The target was an EthD family reductase from Sphingomonas: MTTLVVTYPVKDGATFDVRYYVARHIPLAREKWTQYGLTSARALIPEGPGAAYFAIAILDFTDAAAADRAIESPEAAEVIGDVANFTDQPAVVTRCAER

The starting antibody Fv, with its heavy (H:) and light (L:) chains each numbered sequentially, was: VH: QVQLQQSGAELVKPGASVKLSCKASGYTFTGHFTYWVKQRPGQGLEWIGEINLVTGETNFNEKFKSKATLTVDKSSSTAYMQLSSLTSEDSAVYYCTRGVGFKYWGQGTLVTVSA VL: DIQMTQSPASLSVSVGETVTITCRASENVFYEVAWYQQKQGKSPQLLVYAAYYRVDGVPSRFSGSGSGTQYSLKINSLQSEDFGSYYCQHNFVLPPTFGGGTKLEIK

Structure prediction before any mutation:
């Protein structure tokens, strides 16, 4: 199992639409990437002041090759292009393994 | 810097329609949505709805769903709102906004519905 | 729809005083609250979003706080340019809704 942790760090002047992210973006990622082995997509919205991130997504894939196919897929353009609908900041993607 | 220029004031008769415009200019990317907000004199603010300038997708406050029609002209970066079957309750200032969190606001368009 | 109940409706204060404006949401809005200033004859301007984050260029005397259903905007050491109306707004679910506003008058 390979996990992509997608973060949106808090930055002065940056904004983030949590409503759109949760209701539209995460479902879009499921719709487009389940065929490439995405098994779980979870949005984690930090609570309280002083959080380091606007949002965190946990995307679980069957394996590393599955995650690569999803990122390199024709459908990736829709998922990545949708970022402009909820934030003015780039996503930070970190590939992780559970220990 | 983003500038939102709205169309000029409107004086219209009950039962008529009016079409308001909101043109964005400037270099700053503000997302794809234009939002519309109503403010009656001495009263608060009401969200009318939103439109995606790239796809044309809309969402409405149910209160305004039969009152307002939102469209876009992608080539000019201009959003439009048509208000139909006007009554005195529609007399208000109408704002367009852009940017996540309703960050950038137009100057407002006054609509006066007078018998 | 989620209702935002804003208080006080009006407030008369002197320059240099500290002001707190509150909003109560009818249900949890998970920090998705914005605060706007509207000077007479002008459009609203965003001060704070996500309950807590000041927009660039907003003086540090403005601060947002709160959680759950209770949120506040605080203005420390009030300046003459701060008079006008203030509105809270949630953006947790559709439709986003606004509080009734607070008119801040300078003595």
């Amino acid at each position: 199992m390979t996990t992509l942790v997608v973060t949106y760090p808090v930055k002065d002047g940056a904004t983030f639409d949590v409503r759109y992210y949760v209701a539209r973006h995460i479902p879009l990622a499921r719709e487009k990437w389940t065929q490439y082995g995405l098994t779980s997509a979870r949005a984690l919205i930090p609570e309280g002041p002083g959080a380091a991130y606007f949002a965190i997504a946990i995307l679980d894939f069957t394996d590393a090759a599955a995650a690569d196919r999803a990122i390199e897929s024709p459908e990736a353009a829709e998922v990545i292009g949708d970022v402009a609908n909820f934030t003015d900041q780039p996503a930070v993607v970190t590939r992780c393994a559970e220990r | 810097q983003v500038q939102l220029q709205q169309s000029g004031a409107e004086l219209v008769k009950p039962g008529a329609s009016v079409k308001l415009s909101c043109k964005a200019s400037g270099y700053t990317f503000t997302g794809h949505f234009t939002y519309w907000v109503k403010q009656r004199p001495g009263q608060g603010l009401e969200w009318i709805g939103e439109i995606n300038l790239v796809t044309g997708e809309t969402n409405f406050n149910e209160k305004f769903k039969s009152k307002a029609t939102l469209t876009v002209d992608k080539s000019s970066s201009t959003a439009y709102m048509q208000l139909s079957s006007l009554t005195s309750e529609d007399s208000a200032v109408y704002y367009c906004t852009r940017g996540v969190g309703f960050k950038y606001w137009g100057q407002g368009t006054l609509v006066t519905v007078s018998a | 729809d989620i209702q935002m109940t804003q208080s006080p409706a009006s407030l008369s204060v002197s320059v240099g005083e500290t002001v707190t404006i509150t909003c109560r949401a009818s249900e949890n809005v998970f920090y998705e609250v914005a605060w706007y200033q509207q000077k007479q004859g002008k459009s609203p301007q965003l001060l704070v979003y996500a309950a807590y984050y000041r927009v660039d260029g907003v003086p540090s005397r403005f601060s947002g706080s709160g959680s759950g259903t209770q949120y506040s905007l605080k203005i420390n050491s009030l300046q003459s340019e701060d008079f006008g109306s203030y509105y809270c707004q949630h953006n947790f679910v559709l439709p986003p809704t606004f509080g009734g506003g607070t008119k801040l008058e300078i003595k």

Every structure and every effect on binding described here was computed, and none was measured.

## Candidate 1

The substitution H:G101→N replaced a CDR-H3 glycine that had no steady contact with the target. Predicted affinity was higher, and this candidate became the current lead. The asparagine hydrogen-bonded to the backbone of F16 (target residues carry no prefix), probably anchoring the loop. Elsewhere, the backbone of H:H32 bonded to N85, H:V100 reached T87 and L:Y49 settled against A14, although H:E50 lost its salt bridge to R19.

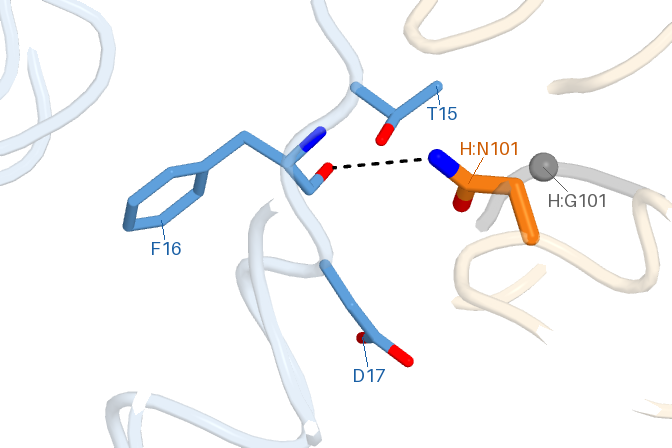
H:G101→N is shown with the old residue in gray, the new one in orange and target T15, F16 and D17 in blue. Dashes in these pictures mark polar contacts in a single prediction; the text counts only contacts that most of the models share.

## Candidate 2

In CDR-H1, H:G31→S altered a residue that only grazed A84 and N85. The candidate was predicted to bind better and took over as the current lead. Serine made the same marginal contacts, and H:F29 ceased to rest on A84, so the contacts did not explain the gain. Serine may have made the loop less flexible.

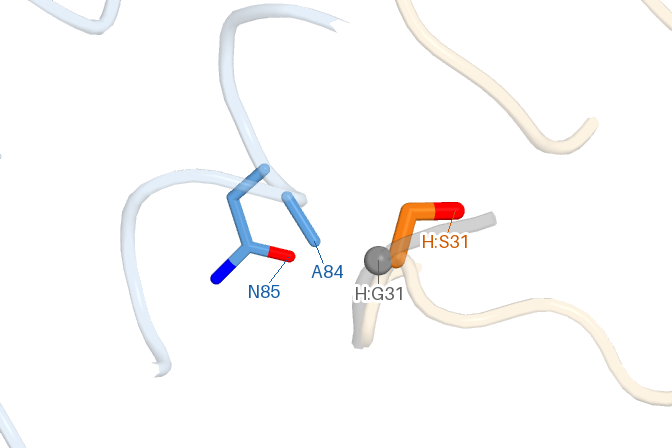
H:G31→S is shown beside target A84 and N85.

## Candidate 3

L:N91→Q lengthened a CDR-L3 side chain that hydrogen-bonded to D17 and R19 and also lay against the arginine. The substitution was predicted to be harmful and was dropped. Glutamine lost the hydrogen bonds and only brushed R19. The amide was still present, but an extra methylene probably carried it out of position.

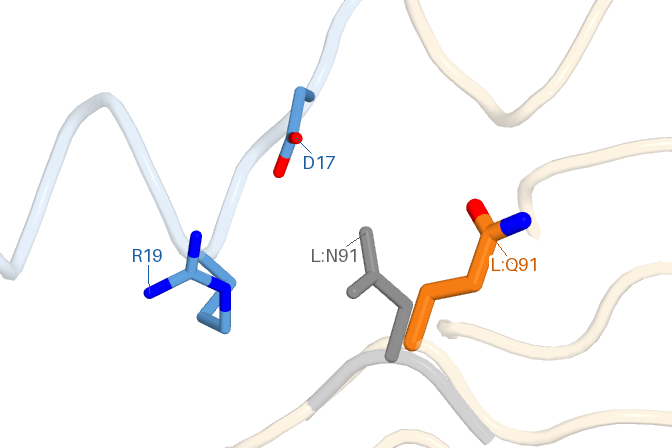
L:N91→Q appears with target D17 and R19.

## Candidate 4

L:F30→Y added a hydroxyl to a CDR-L1 ring in faint contact with E47. Predicted affinity was essentially unchanged, and the current lead stood. Tyrosine engaged E47 no more closely, suggesting that the hydroxyl had found no useful partner.

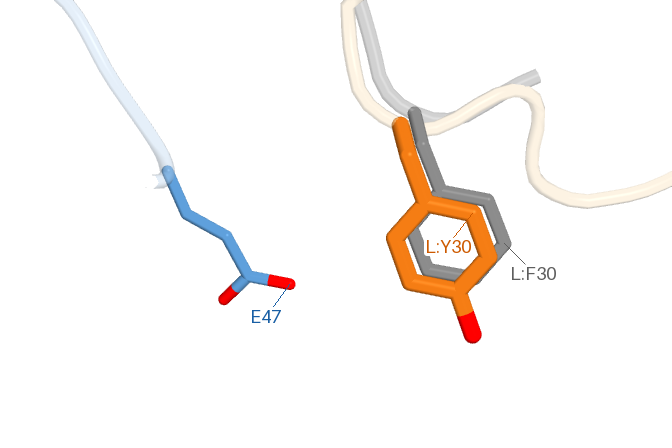
L:F30→Y is drawn next to target E47.

## Candidate 5

H:H32→N was combined with L:F92→L. The CDR-H1 histidine lay against N85 and hydrogen-bonded to it through side chain and backbone, while the CDR-L3 phenylalanine scarcely reached R19. The pair was predicted to bind much worse and was discarded.

Both new residues kept the same kinds of contact, but H:E50 lost a salt bridge that it made with R24 in the current lead. That loss may have contributed, although neither substitution was tested alone.

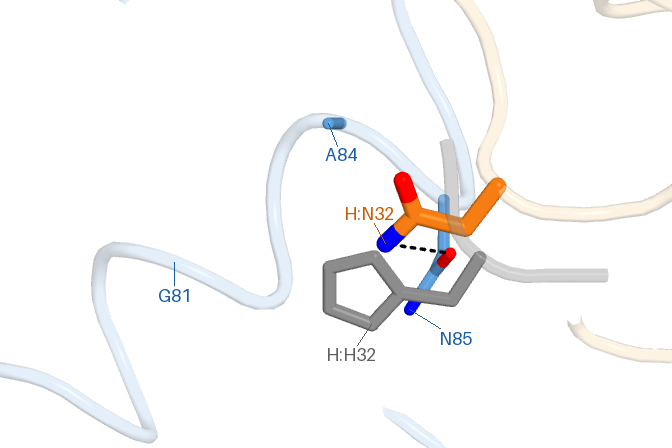
H:H32→N is shown with target G81, A84 and N85.

## Candidate 6

L:F92→L returned alongside L:L94→A. In CDR-L3, the phenylalanine skimmed R19, whereas L:L94 pressed against it. By the model, this candidate was less likely to bind, and it was set aside. Both positions now met R19 only lightly, and a new contact between H:F33 and R24 did not compensate. Alanine was plausibly too short to support the arginine, though its effect was not isolated.

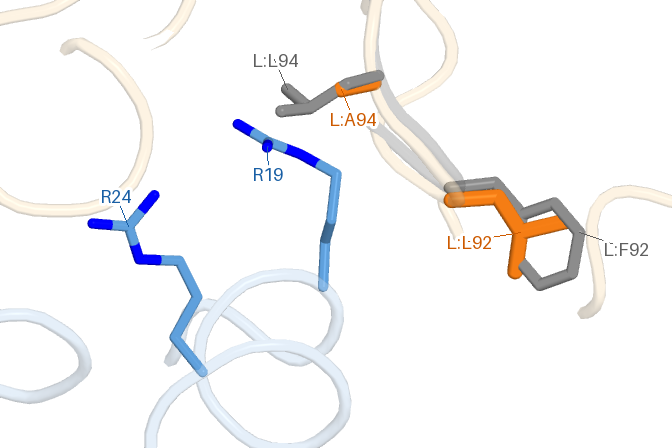
L:L94→A and L:F92→L appear with target R19 and R24.

## Candidate 7

H:F33→Y and H:V100→I were made together. The CDR-H1 phenylalanine rested on Y20 and N85, and the CDR-H3 valine sat among T15, F16, D17, F86 and T87. Predicted affinity stayed about level, so neither was kept.

The old contacts survived, tyrosine added a hydrogen bond to R24, isoleucine reached D88, and H:N101 closed against D17. A more extensive interface thus brought no evident predicted benefit, possibly because burying polar groups carried a cost.

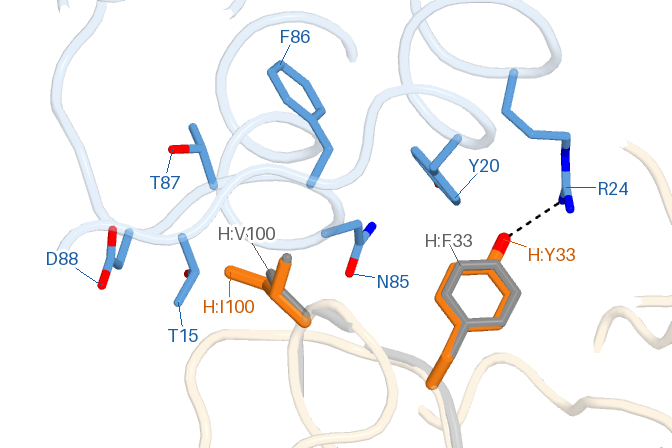
H:V100→I and H:F33→Y are shown among target T15, Y20, R24, N85, F86, T87 and D88.

## Candidate 8

L:Y31→N removed a CDR-L1 ring lying over E47 and G48, and L:N91→I removed the amide bonded to D17 and R19. Predicted affinity was far lower, and the current lead was retained. The antibody could not be placed reliably, leaving its new contacts unknown. An isoleucine side chain cannot hydrogen-bond, which offered one explanation, but losing the tyrosine may also have mattered.

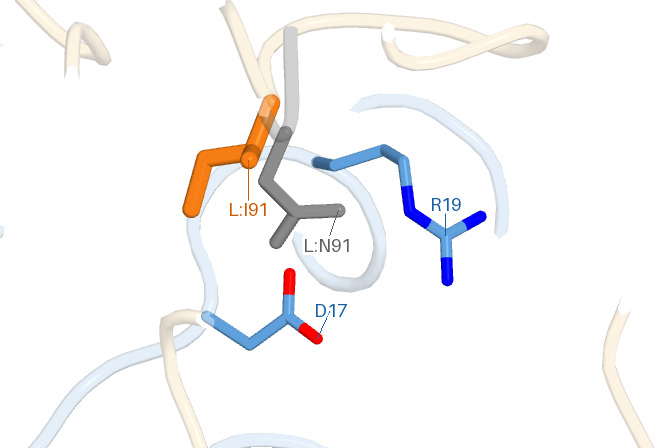
L:N91→I is drawn with target D17 and R19.

## Candidate 9

L:N91→Y, made alone, put an aromatic ring in place of the asparagine that bridged D17 and R19. The result was a much poorer predicted binder and was not kept. No dependable binding geometry emerged. Taken with the glutamine result, this suggested that the site needed a compact polar group, and that hydrogen-bonding ability alone was insufficient.

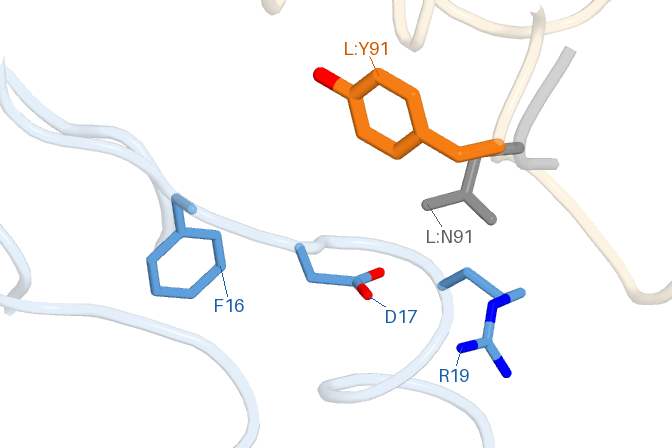
L:N91→Y appears beside target F16, D17 and R19.

## Candidate 10

H:F33→L exchanged the ring that contacted Y20 and N85 for an aliphatic side chain. The substitution was predicted to be harmless, but it offered no gain and was not adopted. Leucine stayed against Y20 and gave up N85. Hydrophobic contact with Y20 may therefore have been the main requirement here.

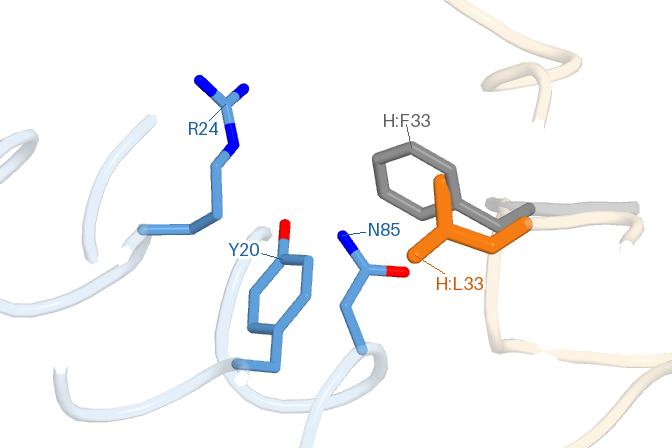
H:F33→L is shown with target Y20, R24 and N85.

## Candidate 11

H:S31→Y was paired with L:N91→Y, replacing the serine at the fringe of A84 and N85 and the asparagine bonded to D17 and R19. The model made this candidate far less likely to bind, and it was rejected. Its position on the target was uncertain. Because L:N91→Y had behaved similarly alone, little could be learned about tyrosine at H:31.

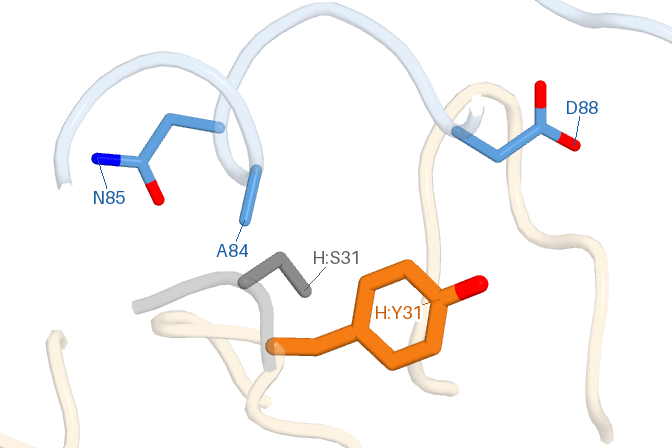
H:S31→Y is drawn near target A84, N85 and D88.

## Candidate 12

L:L94→I swapped the leucine lying against R19 for its isomer. Predicted affinity was lower, so leucine stayed. Isoleucine still contacted R19, and no lost interaction accounted for the result. As with alanine earlier, a different shape may have fitted the arginine less well.

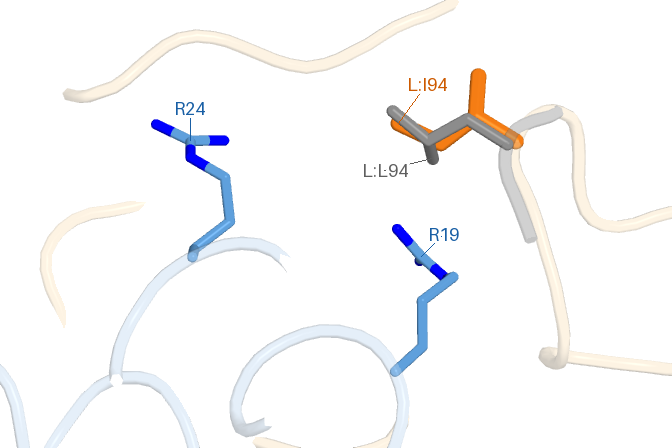
L:L94→I appears with target R19 and R24.

## Candidate 13

Within CDR-H1, H:T30→K accompanied H:F33→Y. The threonine hardly met A84, while the phenylalanine lay on Y20 and N85. Together the substitutions were predicted to be helpful, and both entered the current lead.

Lysine remained peripheral, while tyrosine preserved the ring contacts and hydrogen-bonded to R24. That bond was a tempting explanation, but it had also formed in candidate 7 without a net gain, so the credit belonged to the pair.

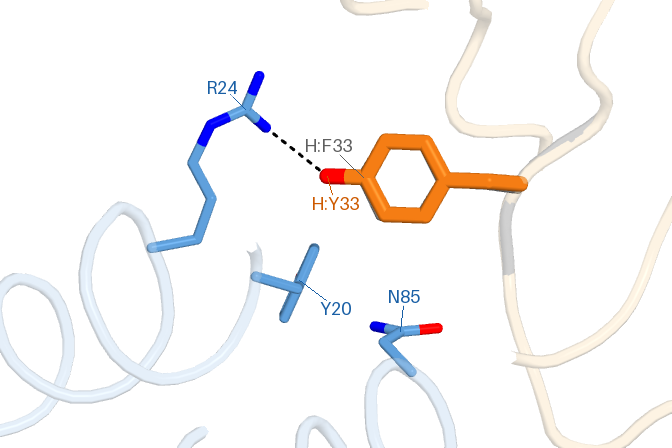
H:F33→Y is shown beside target Y20, R24 and N85.

## Candidate 14

H:S31→G and H:Y33→F restored two starting residues. The serine lightly touched A84 and N85, and the tyrosine contacted Y20 and N85 while bonding to R24. This candidate was predicted to bind worse, and neither reversion was kept. The R24 hydrogen bond disappeared while the other contacts persisted. The missing hydroxyl, a more flexible loop or both could have been responsible.

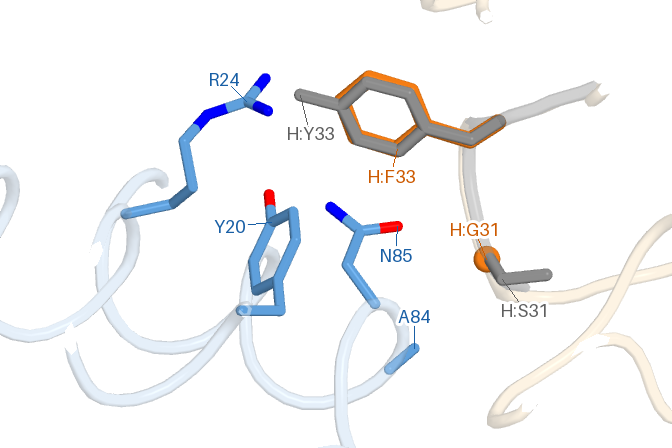
H:Y33→F and H:S31→G are drawn with target Y20, R24, A84 and N85.

## Candidate 15

H:N101→H replaced the asparagine bonded to the backbone of F16. The candidate was predicted to bind about as well, which left the current lead in place. Histidine preserved the bond and also leaned against F16 and D17. The shared hydrogen bond seemed to matter more than the added surface.

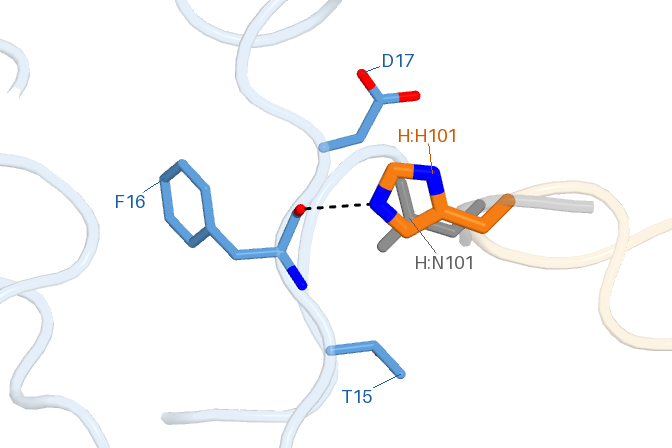
H:N101→H appears with target T15, F16 and D17.

## Candidate 16

H:Y33→F came with H:E50→K. The tyrosine touched Y20 and N85 and hydrogen-bonded to R24, with which the CDR-H2 glutamate formed a salt bridge. The combination was predicted to be very harmful and was abandoned. No trustworthy complex was obtained. Placing a positive charge near R24 and R19 was a likely cause, although the simultaneous loss of the hydroxyl prevented a clean assignment.

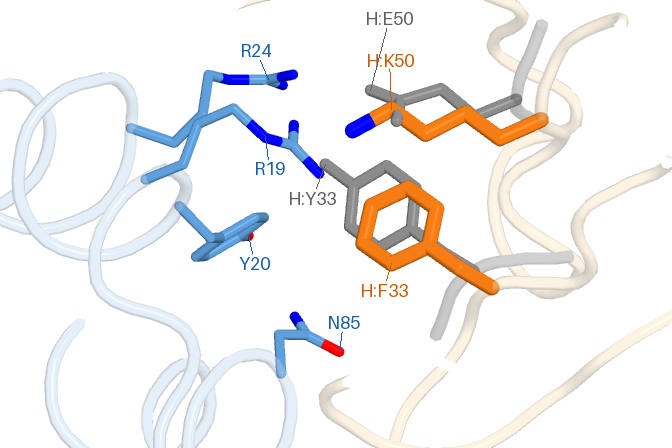
H:Y33→F and H:E50→K are shown with target R19, Y20, R24 and N85.

## Candidate 17

H:V100→P was joined by L:P96→V. The CDR-H3 valine contacted T15, F16, D17, F86 and T87, whereas the CDR-L3 proline had no persistent target partner. Predicted affinity was higher, and the candidate became the current lead.

H:P100 nestled against N85, F86 and T87, and L:V96 reached R19. H:N101 also gained close contact and backbone-mediated hydrogen bonds with D17. Proline may have set CDR-H3 in a favorable shape while valine supported the arginine, but their contributions were not separated.

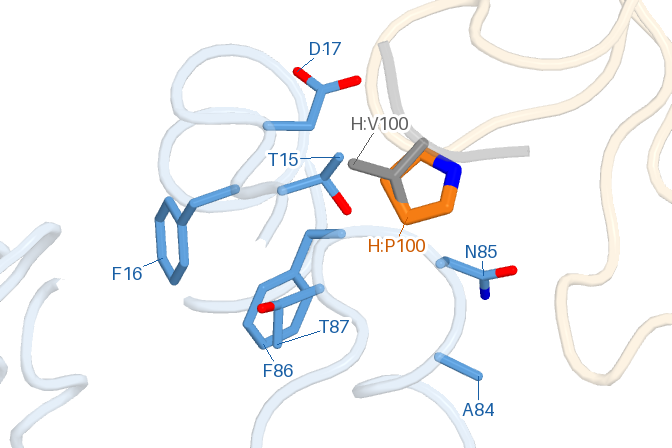
H:V100→P is drawn among target T15 to D17 and A84 to T87.

## The resulting design

Candidate 17 was the best overall and was predicted to bind far better than the starting antibody. It carried H:T30→K, H:G31→S, H:F33→Y, H:V100→P, H:G101→N and L:P96→V.

Its sequence was: VH: QVQLQQSGAELVKPGASVKLSCKASGYTFKSHYTYWVKQRPGQGLEWIGEINLVTGETNFNEKFKSKATLTVDKSSSTAYMQLSSLTSEDSAVYYCTRGPNFKYWGQGTLVTVSA VL: DIQMTQSPASLSVSVGETVTITCRASENVFYEVAWYQQKQGKSPQLLVYAAYYRVDGVPSRFSGSGSGTQYSLKINSLQSEDFGSYYCQHNFVLPVTFGGGTKLEIK

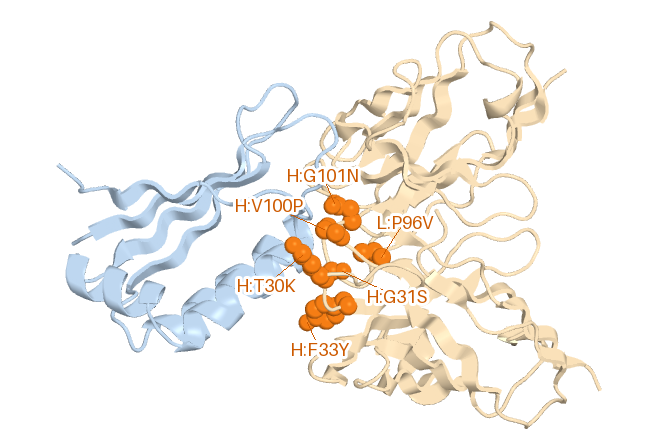
The whole final complex is shown with the target in pale blue, the binder in pale orange and the side chains that differ from the start as orange spheres.

## What the predictions favored

Along the target stretch from A14 to R19, the predictions favored well-placed polar groups. Asparagine at L:91 bridged D17 and R19, and asparagine or histidine at H:101 bonded to the F16 backbone. Leucine at L:94 and valine at L:96 gave R19 nonpolar support. Tyrosines extended the interface, with L:Y49 on A14 to F16 and L:Y31 on E47 and G48.

Around Y20, R24 and N85, the favored arrangement had histidine at H:32 bonding to N85, glutamate at H:50 pairing with R24, and a hydrophobic or aromatic side chain at H:33 covering Y20. The bond from H:Y33 to R24 was not among the final contacts, so its value remained uncertain. Serine was preferred to glycine at H:31. Lysine at H:30 with tyrosine at H:33, and proline at H:100 with valine at L:96, were supported only as pairs.

The predictions argued against enlarging L:N91 or removing its amide, and against reshaping L:L94. They also strongly disfavored the combinations that reversed the charge at H:50 or replaced H:H32. Added contacts alone were no assurance of higher predicted affinity.